A binding site made largely of β-strands poses a double chemical problem: polar groups need partners once water is displaced, while nonpolar side chains need a closely fitting cover. Here the site belongs to an LtfC/p132/Gp6 beta-sandwich domain-containing protein from Actinomycetes, and the binder is a nanobody.

The target, possibly one domain of the protein: MTDIRRPTPTGNLNLPTVGDFTVSYEFSDGSDFPSAAELYFLIGRASGPQTRWDFTINGGVATLKIESEAVAQVKPQTPFWLMLGDLSTSPSTELEILTGRVKKVNANG

The starting nanobody: QVQLQESGGGLVQAGGSLRLSCTTSGFTSDNYSLSWFRQAPGEEREFVGEILVLFGLTRYADSVKGRFTISRDNAKNTFYLQMNSLKTEDTAVYYCARGRGYFSISYDPSFYDPWGQGTQVTVSS

Structure prediction before any mutation:
């Protein structure tokens, strides 16, 4: 199946049923994130309340840690987007990296 | 038809390094993810790492972070898994697989198609 230029890749955001959620991203070529970049999850229907989870960006590595209490509040099947923004443009550039639904999983499976 | 083929497996001593290749054919765009999985005997397949190809973004399982890296060759035909500081626990058959941007910290084969045939890595102490 061949996607056209615009479709956002889809998948699941696997959140643990118990415990913290952590994830890190880095570019494969070792590049830094743009200096005005932001990387974040949006969780919740676009027409309703959304939770925003921001990565901390340090040079070439973006890291997210969400404490178990906040992770537990996110229900299964909640829609999400992973967003990469570049605030150096006017208007700012926002790219949807991934989209899909939350699944609750055990930490090992 | 999209196809993946792993190569580069072998026997290596603990502390050593090995680079696996995943050669791609039939891909028409970079709008996909490419993941590495591994499977030891009697175990389920375990996520190792992933690259979101269009964006060049990578992530890794905690057990390999800092030791393994994913990259792509300049001709965009081959993905690599560079494995450093190998441990006996890294012994497994390694697979590459195409996902469509899946975020998964656990194995779910339904999110990946196609899969490579696998390449054996054996780390001796």
């Amino acid at each position: 199946m061949t996607d056209i230029r615009r479709p956002t890749p889809t998948g699941n955001l696997n959140l643990p049923t118990v415990g913290d959620f952590t994830v890190s991203y880095e570019f494969s070529d070792g590049s830094d994130f743009p200096s005005a970049a932001e990387l974040y999850f949006l969780i919740g229907r676009a027409s309703g309340p959304q939770t925003r989870w921001d990565f901390t960006i340090n040079g070439g590595v973006a890291t997210l840690k969400i404490e178990s209490e906040a992770v537990a509040q996110v229900k299964p099947q909640t829609p999400f987007w992973l967003m990469l923004g570049d605030l150096s443009t006017s208007p700012s550039t926002e790219l949807e990296i991934l989209t899909g639904r939350v699944k609750k999983v055990n930490a090992n499976g | 038809q999209v196809q993946l083929q792993e190569s580069g497996g072998g026997l290596v001593q603990a502390g050593g390094s090995l680079r696996l290749s995943c050669t791609t054919s039939g891909f028409t765009s970079d709008n996909y993810s490419l993941s590495w999985f591994r499977q030891a005997p009697g175990e389920e397949r375990e996520f190792v790492g992933e690259i979101l190809v269009l964006f060049g973004l990578t992530r890794y399982a905690d057990s390999v972070k800092g030791r393994f890296t994913i990259s792509r060759d300049n001709a965009k035909n081959t993905f690599y898994l560079q494995m450093n500081s190998l441990k006996t626990e890294d012994t497994a058959v390694y697979y590459c697989a195409r996902g469509r941007g899946y975020f998964s910290i656990s194995y779910d084969p339904s999110f990946y198609d196609p899969w490579g045939q696998g390449t054996q890595v054996t780390v001796s102490s």

All structures and outcomes are computed, and none has been confirmed by experiment. Numbering is sequential along each chain and follows no antibody scheme. Every swap is in the binder, and each variant is built on, and compared with, the best design so far.

## Positions 105 and 108

Leucine goes in place of Ile105 and tyrosine in place of Asp108, both in CDR3. The isoleucine grazes target Asn14 and Ala107, and the aspartate grazes target Lys103. The pair is computed to be unfavorable and is dropped. No reliable binding pose emerges to show which swap is responsible.

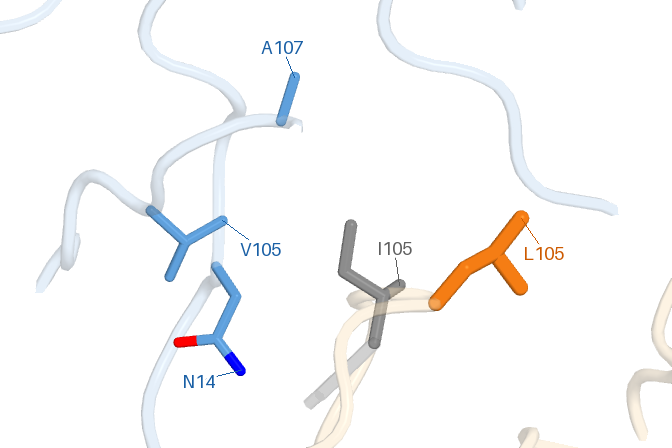
Leucine in place of Ile105 near target Asn14, Val105 and Ala107, with the old side chain gray, the new one orange and target residues blue. Each close-up shows one of several predicted models, with close polar atoms joined by dashes; only those that persist from model to model count as bonds in the text.

## Position 57

This variant has isoleucine in place of Leu57, a CDR2 residue resting against target Tyr25, Phe27 and Phe33. It underperforms badly in silico and cannot be placed with confidence. Since the two side chains are equal in size and similarly hydrophobic, this aromatic patch probably selects for shape.

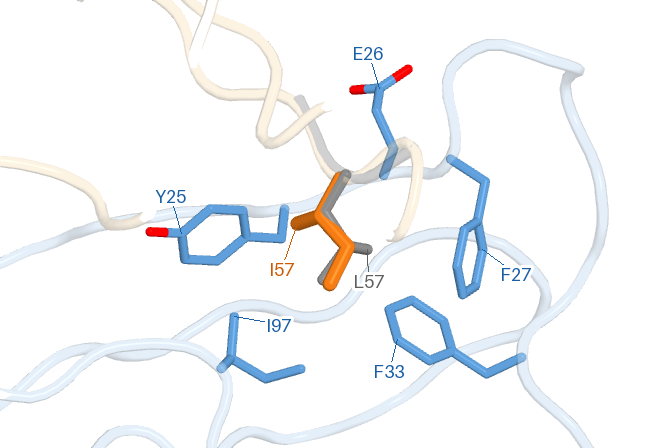
Isoleucine in place of Leu57, overlaid on the earlier pose beside target Tyr25, Phe27 and Phe33.

## Position 101

Next comes tryptophan in place of Gly101, which brushes target Pro9 and Thr10. The swap is predicted to be deleterious. The pose is uncertain, but there may be too little room here for an indole ring.

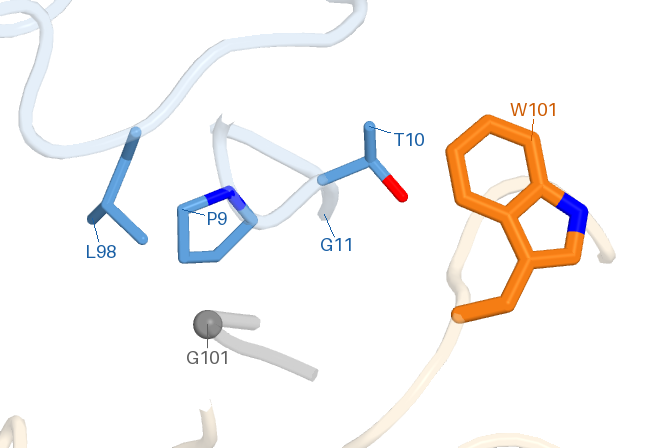
Tryptophan in place of Gly101, overlaid on the earlier pose near target Pro9, Thr10 and Leu98.

## Positions 28 and 101

Serine in place of Thr28, which has no lasting target contact, accompanies arginine in place of Gly101, beside target Pro9 and Thr10. The result is computed to be strongly unfavorable, with no dependable pose. Crowding at 101 would fit both this and the tryptophan result, though the serine may contribute.

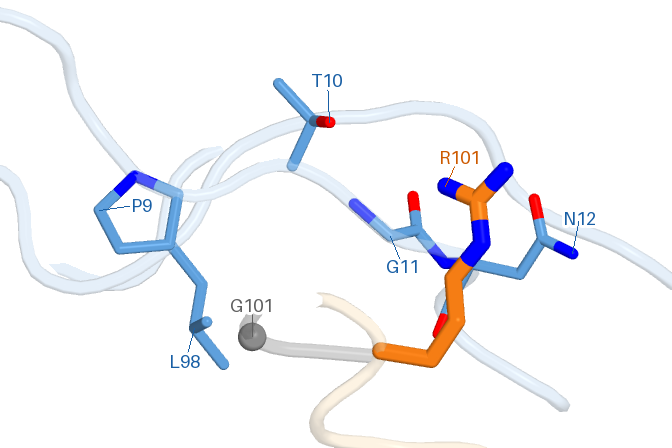
Arginine in place of Gly101, overlaid on the earlier pose near target Pro9, Thr10 and Asn12.

## Position 58

Arginine goes in place of Thr58, which hydrogen-bonds to the backbone of target Glu26 and leans on target Ser28. This is predicted to be highly deleterious, and the binding mode becomes uncertain. A compact threonine plausibly supports the close backbone pairing here better than a long, charged arginine.

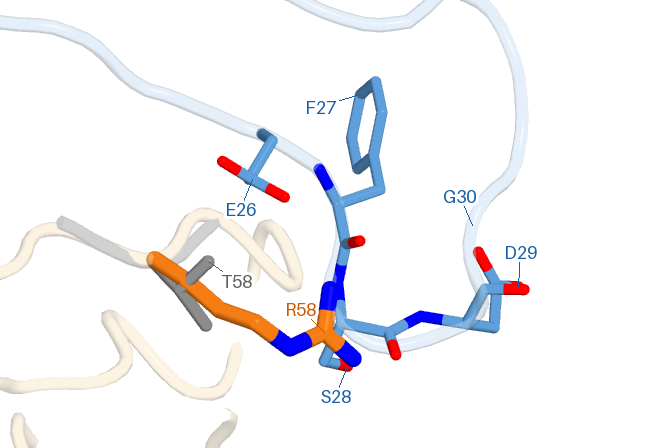
Arginine in place of Thr58, overlaid on the earlier pose beside target Glu26, Ser28 and Asp29.

## Positions 55 and 57

Tyrosine in place of Phe55, which covers target Ile97, comes with valine in place of Leu57, on the target's aromatic patch. The variant underperforms in silico, leaving the start as the best design so far. There is no trustworthy pose, but valine is the likelier cause, being β-branched like isoleucine.

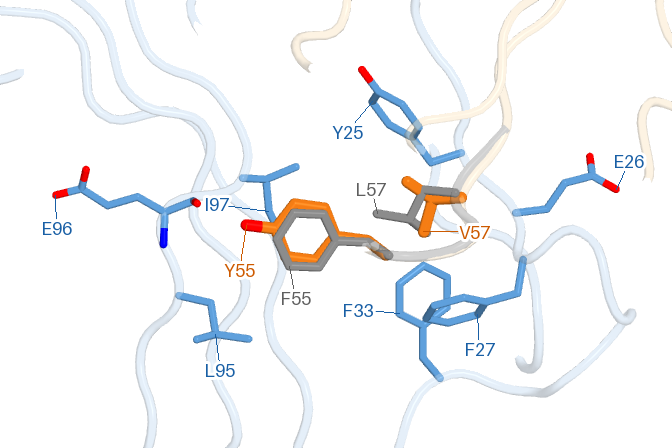
Tyrosine in place of Phe55 and valine in place of Leu57, overlaid on the earlier pose near target Tyr25, Phe27 and Ile97.

## Positions 55 and 102

Tyrosine in place of Phe55, over target Ile97, now accompanies serine in place of Tyr102, which lies against target Thr10 and Gly11. This pair is predicted to be beneficial, and both swaps are carried forward. Tyr55 still covers target Ile97, while Ser102 has no persistent partner, so the contacts do not explain the gain.

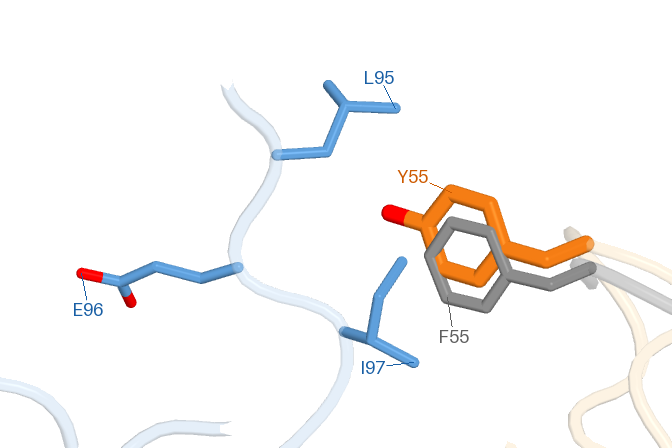
Tyrosine in place of Phe55 beside target Leu95, Glu96 and Ile97.

## Positions 104 and 108

Threonine goes in place of Ser104, which hydrogen-bonds to target Asn14, and serine in place of Asp108, currently without a stable contact. The combination is computed to be very unfavorable. Thr104 only skims target Gly11 and Asn12, and Ser108 skims target Asn14. The lost hydrogen bond may account for part of the cost.

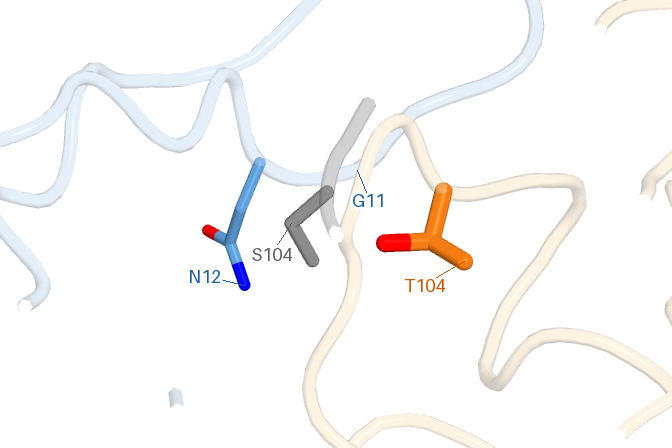
Threonine in place of Ser104 near target Gly11 and Asn12, with the old binder overlaid on the new pose.

## Position 57 again

Here serine stands in place of Leu57, the partner of target Tyr25, Phe27 and Phe33. The swap is predicted to be severely deleterious and yields no reliable pose. A small polar residue presumably cannot cover those rings as leucine does.

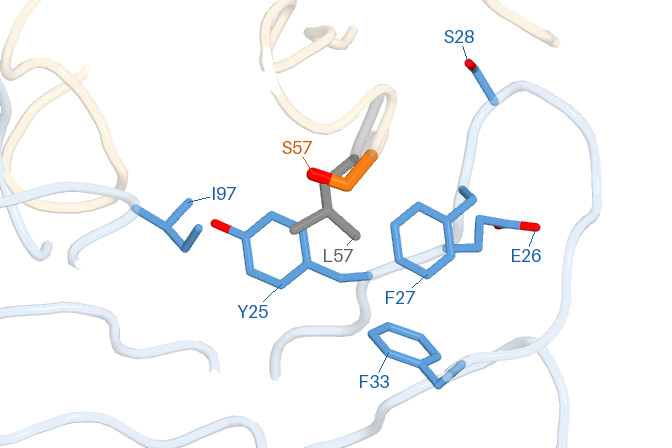
Serine in place of Leu57, overlaid on the earlier pose beside target Tyr25, Phe27 and Phe33.

## Positions 52 and 111

Tryptophan in place of Leu52, which now just reaches target Ile97, is paired with tyrosine in place of Phe111, which rests on target Thr10 and Gly11. Together they underperform in silico. Trp52 settles against target Ile97, and Tyr111 contacts and hydrogen-bonds to target Asn12. These reasonable-looking contacts leave the loss unexplained.

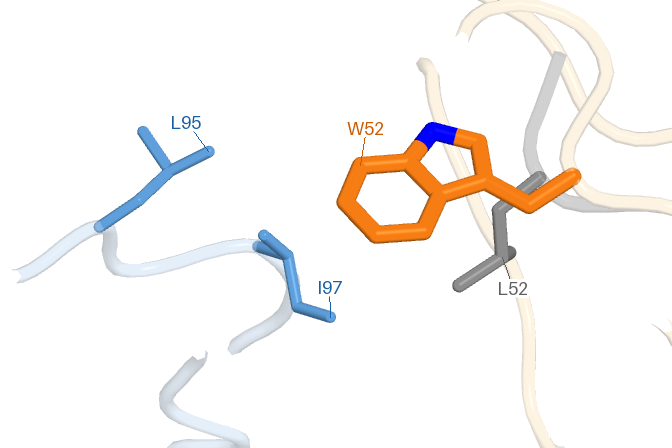
Tryptophan in place of Leu52 beside target Leu95 and Ile97.

## Positions 55 and 56

Phenylalanine returns in place of Tyr55, on target Ile97, with threonine in place of Gly56, whose backbone hydrogen-bonds to target Ser28. The change is predicted to be neutral and is not kept. The Ile97 contact and the backbone pairing with Ser28 both survive, which may be why so little changes.

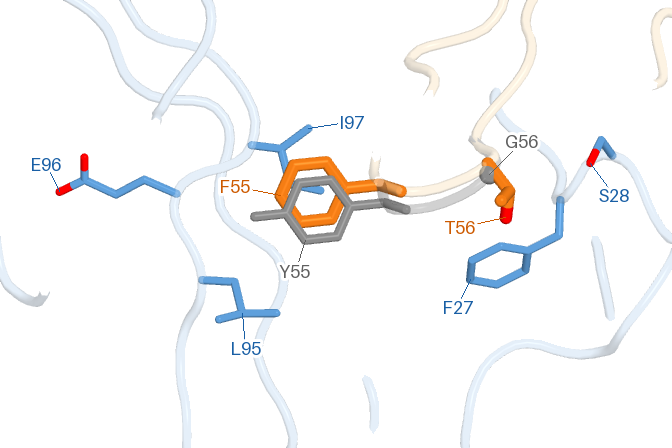
Phenylalanine in place of Tyr55 and threonine in place of Gly56, near target Ser28 and Ile97.

## Position 52

This variant puts glycine in place of Leu52, which only lightly touches target Ile97. It underperforms by a wide margin in silico. Gly52 makes no lasting contact, yet so slight a loss hardly explains the result. The leucine may instead help hold CDR2 in shape.

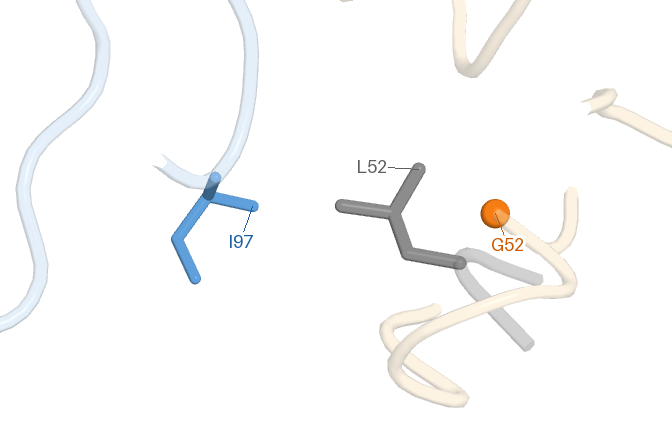
Glycine in place of Leu52 near target Ile97.

## Position 111

Aspartate goes in place of Phe111, whose ring lies on target Thr10 and Gly11. The swap is computed to be favorable and joins the best design so far. Asp111 hydrogen-bonds to target Asn12 and forms a salt bridge with target Lys103. Binder Phe103 and Ile105 also gain backbone pairing with target Thr10 and Asn12, respectively, and Ile105 meets target Leu13. The carboxylate probably anchors CDR3 so that it lies along the target strand.

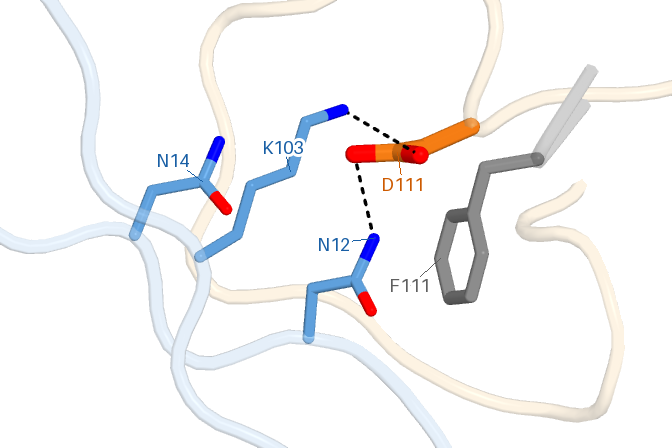
Aspartate in place of Phe111 near target Asn12, Asn14 and Lys103, with the old binder overlaid on the new pose.

## Positions 102 and 111

Tyrosine returns in place of Ser102, which now touches target Pro9 and pairs with the backbone of target Thr10. With it comes threonine in place of Asp111, the partner of target Asn12 and Lys103. The variant is predicted to be strongly deleterious. Tyr102 keeps the Pro9 contact, but Thr111 merely grazes Asn12. Binder Ile105 loses its backbone bonds to target Asn12 and Asn14, and binder Asn31 leaves Pro9. Removing the salt bridge likely loosens CDR3, although the tyrosine may share the blame.

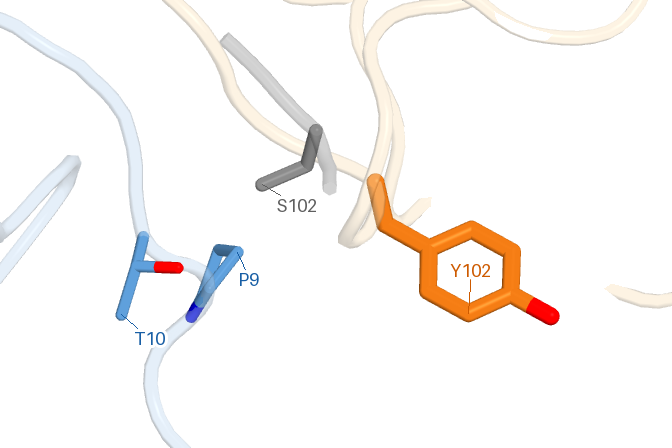
Tyrosine in place of Ser102 beside target Pro9 and Thr10.

## Positions 58 and 108

Arginine in place of Thr58, which engages target Glu26 and Ser28, is combined with tryptophan in place of Asp108, now salt-bridged to target Lys103. This is computed to be highly unfavorable, with no convincing pose. Arginine alone was already very costly, so the tryptophan's share is unknown.

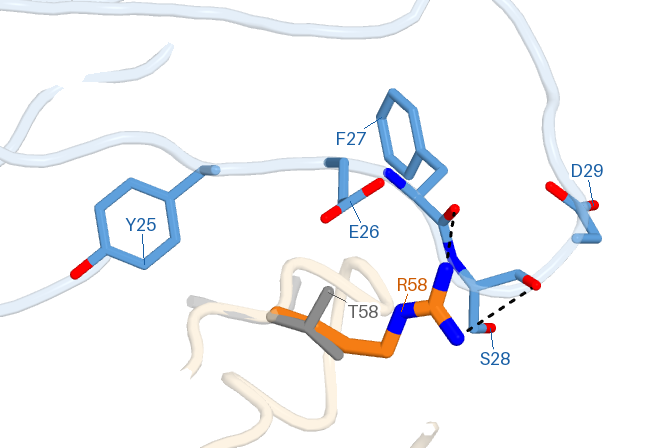
Arginine in place of Thr58 near target Glu26, Phe27 and Ser28.

## Positions 99 and 106

Proline goes in place of Gly99, which has no regular target partner, and glycine in place of Ser106, which touches and hydrogen-bonds to target Asn14. The variant outperforms the best design so far in silico, and both swaps are kept. Pro99 stays off the target, while Gly106 brushes target Asn14 and Phe21. Binder Leu54 and Tyr55 now reach target Pro9, and Tyr55 hydrogen-bonds to the backbone of target Ile97, though binder Phe103 loses its backbone bond to target Thr10. Proline restricts a backbone and glycine frees it, so either may reshape CDR3 and reseat the nanobody.

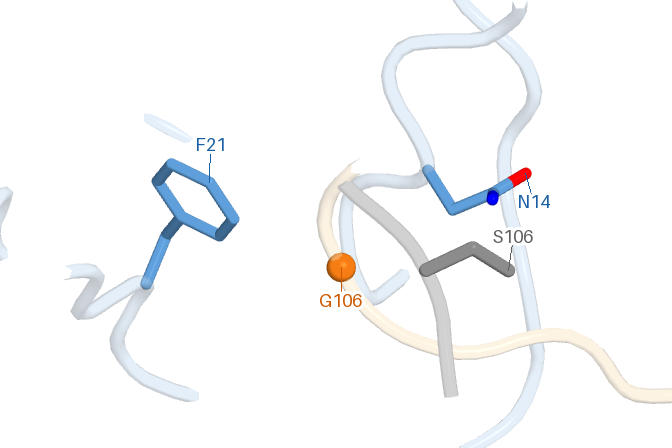
Glycine in place of Ser106 near target Asn14 and Phe21, with the old binder overlaid on the new pose.

## Positions 106 and 110

Aspartate in place of Gly106, close to target Asn14 and Phe21, comes with tryptophan in place of Ser110, which skims target Lys103. The pair is predicted to be deleterious. Asp106 presses against Asn14, Trp110 finds no steady partner, and the newly gained contacts of binder Leu54 and Tyr55 disappear. Perhaps the previous reseating is undone.

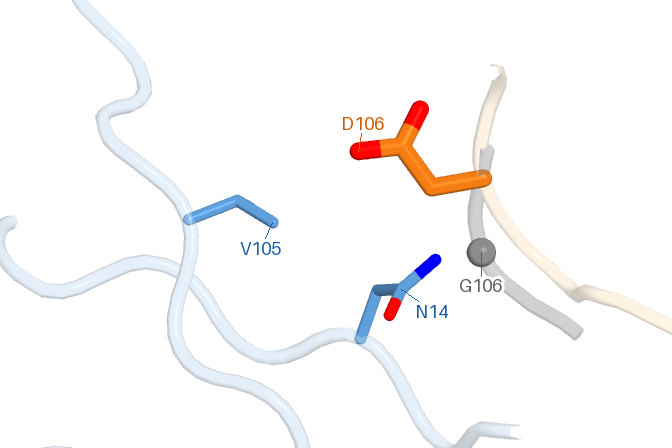
Aspartate in place of Gly106 near target Asn14 and Val105, with the old binder overlaid on the new pose.

## Positions 56 and 103

Proline goes in place of Gly56, hydrogen-bonded to target Ser28, and valine in place of Phe103, which sits among target Pro9, Thr10, Gly11, Phe80 and Leu98. In silico, the variant underperforms heavily. Pro56 keeps the bonds to Ser28. Val103 pairs with the backbone of target Thr10 and Asn12 but packs only against Leu98. Binder Asn31 and Tyr55 leave Pro9, and Tyr55 loses its bond to target Ile97, while binder Asn31, Leu52 and Val53 pick up target Arg6, Tyr25 and Pro9, respectively. Valine probably underfills the space the ring occupied, though the proline may also matter.

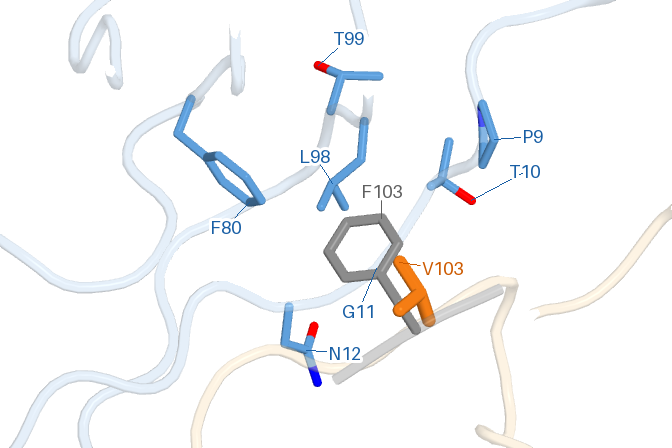
Valine in place of Phe103 among target Pro9, Thr10, Phe80 and Leu98.

## What the target asks of a binder

The best design overall carries tyrosine in place of Phe55, proline in place of Gly99, serine in place of Tyr102, glycine in place of Ser106 and aspartate in place of Phe111. It far outperforms the start in silico, and its interface is predicted with confidence.

Its sequence: QVQLQESGGGLVQAGGSLRLSCTTSGFTSDNYSLSWFRQAPGEEREFVGEILVLYGLTRYADSVKGRFTISRDNAKNTFYLQMNSLKTEDTAVYYCARPRGSFSIGYDPSDYDPWGQGTQVTVSS

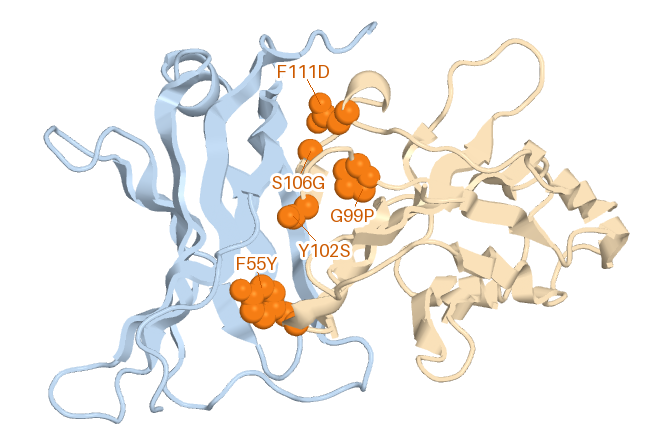
The whole final complex, with the target pale blue, the binder pale orange and the side chains that differ from the start as orange spheres.

The predictions favor a binder that pairs its backbone with two stretches of the target and covers the nonpolar surface alongside. In CDR2, Gly56 and Thr58 pair with target Ser28 and Glu26, and Leu57 covers target Tyr25 and Phe27. An aromatic ring at 55, apparently either phenylalanine or tyrosine, lies on target Ile97, and leucine is worth keeping at 52.

In CDR3, Ser102 and Ile105 pair with the target strand from Thr10 to Asn14, and Ser104 hydrogen-bonds to target Asn14. Large hydrophobic side chains supply the packing, with Phe103 against target Phe80 and Leu98, and Ile105 against target Leu13, Phe21 and Phe41. Aspartates at 108 and 111 meet target Lys103, and the one at 111 is the only swap predicted to help when made alone. Pro99 and Gly106 are supported only as a pair.

The predictions argue against isoleucine or serine at 57, arginine at 58, glycine at 52 and bulk at 101. Less directly, from paired swaps, they also discourage shrinking Phe103 or giving up either acidic partner of target Lys103.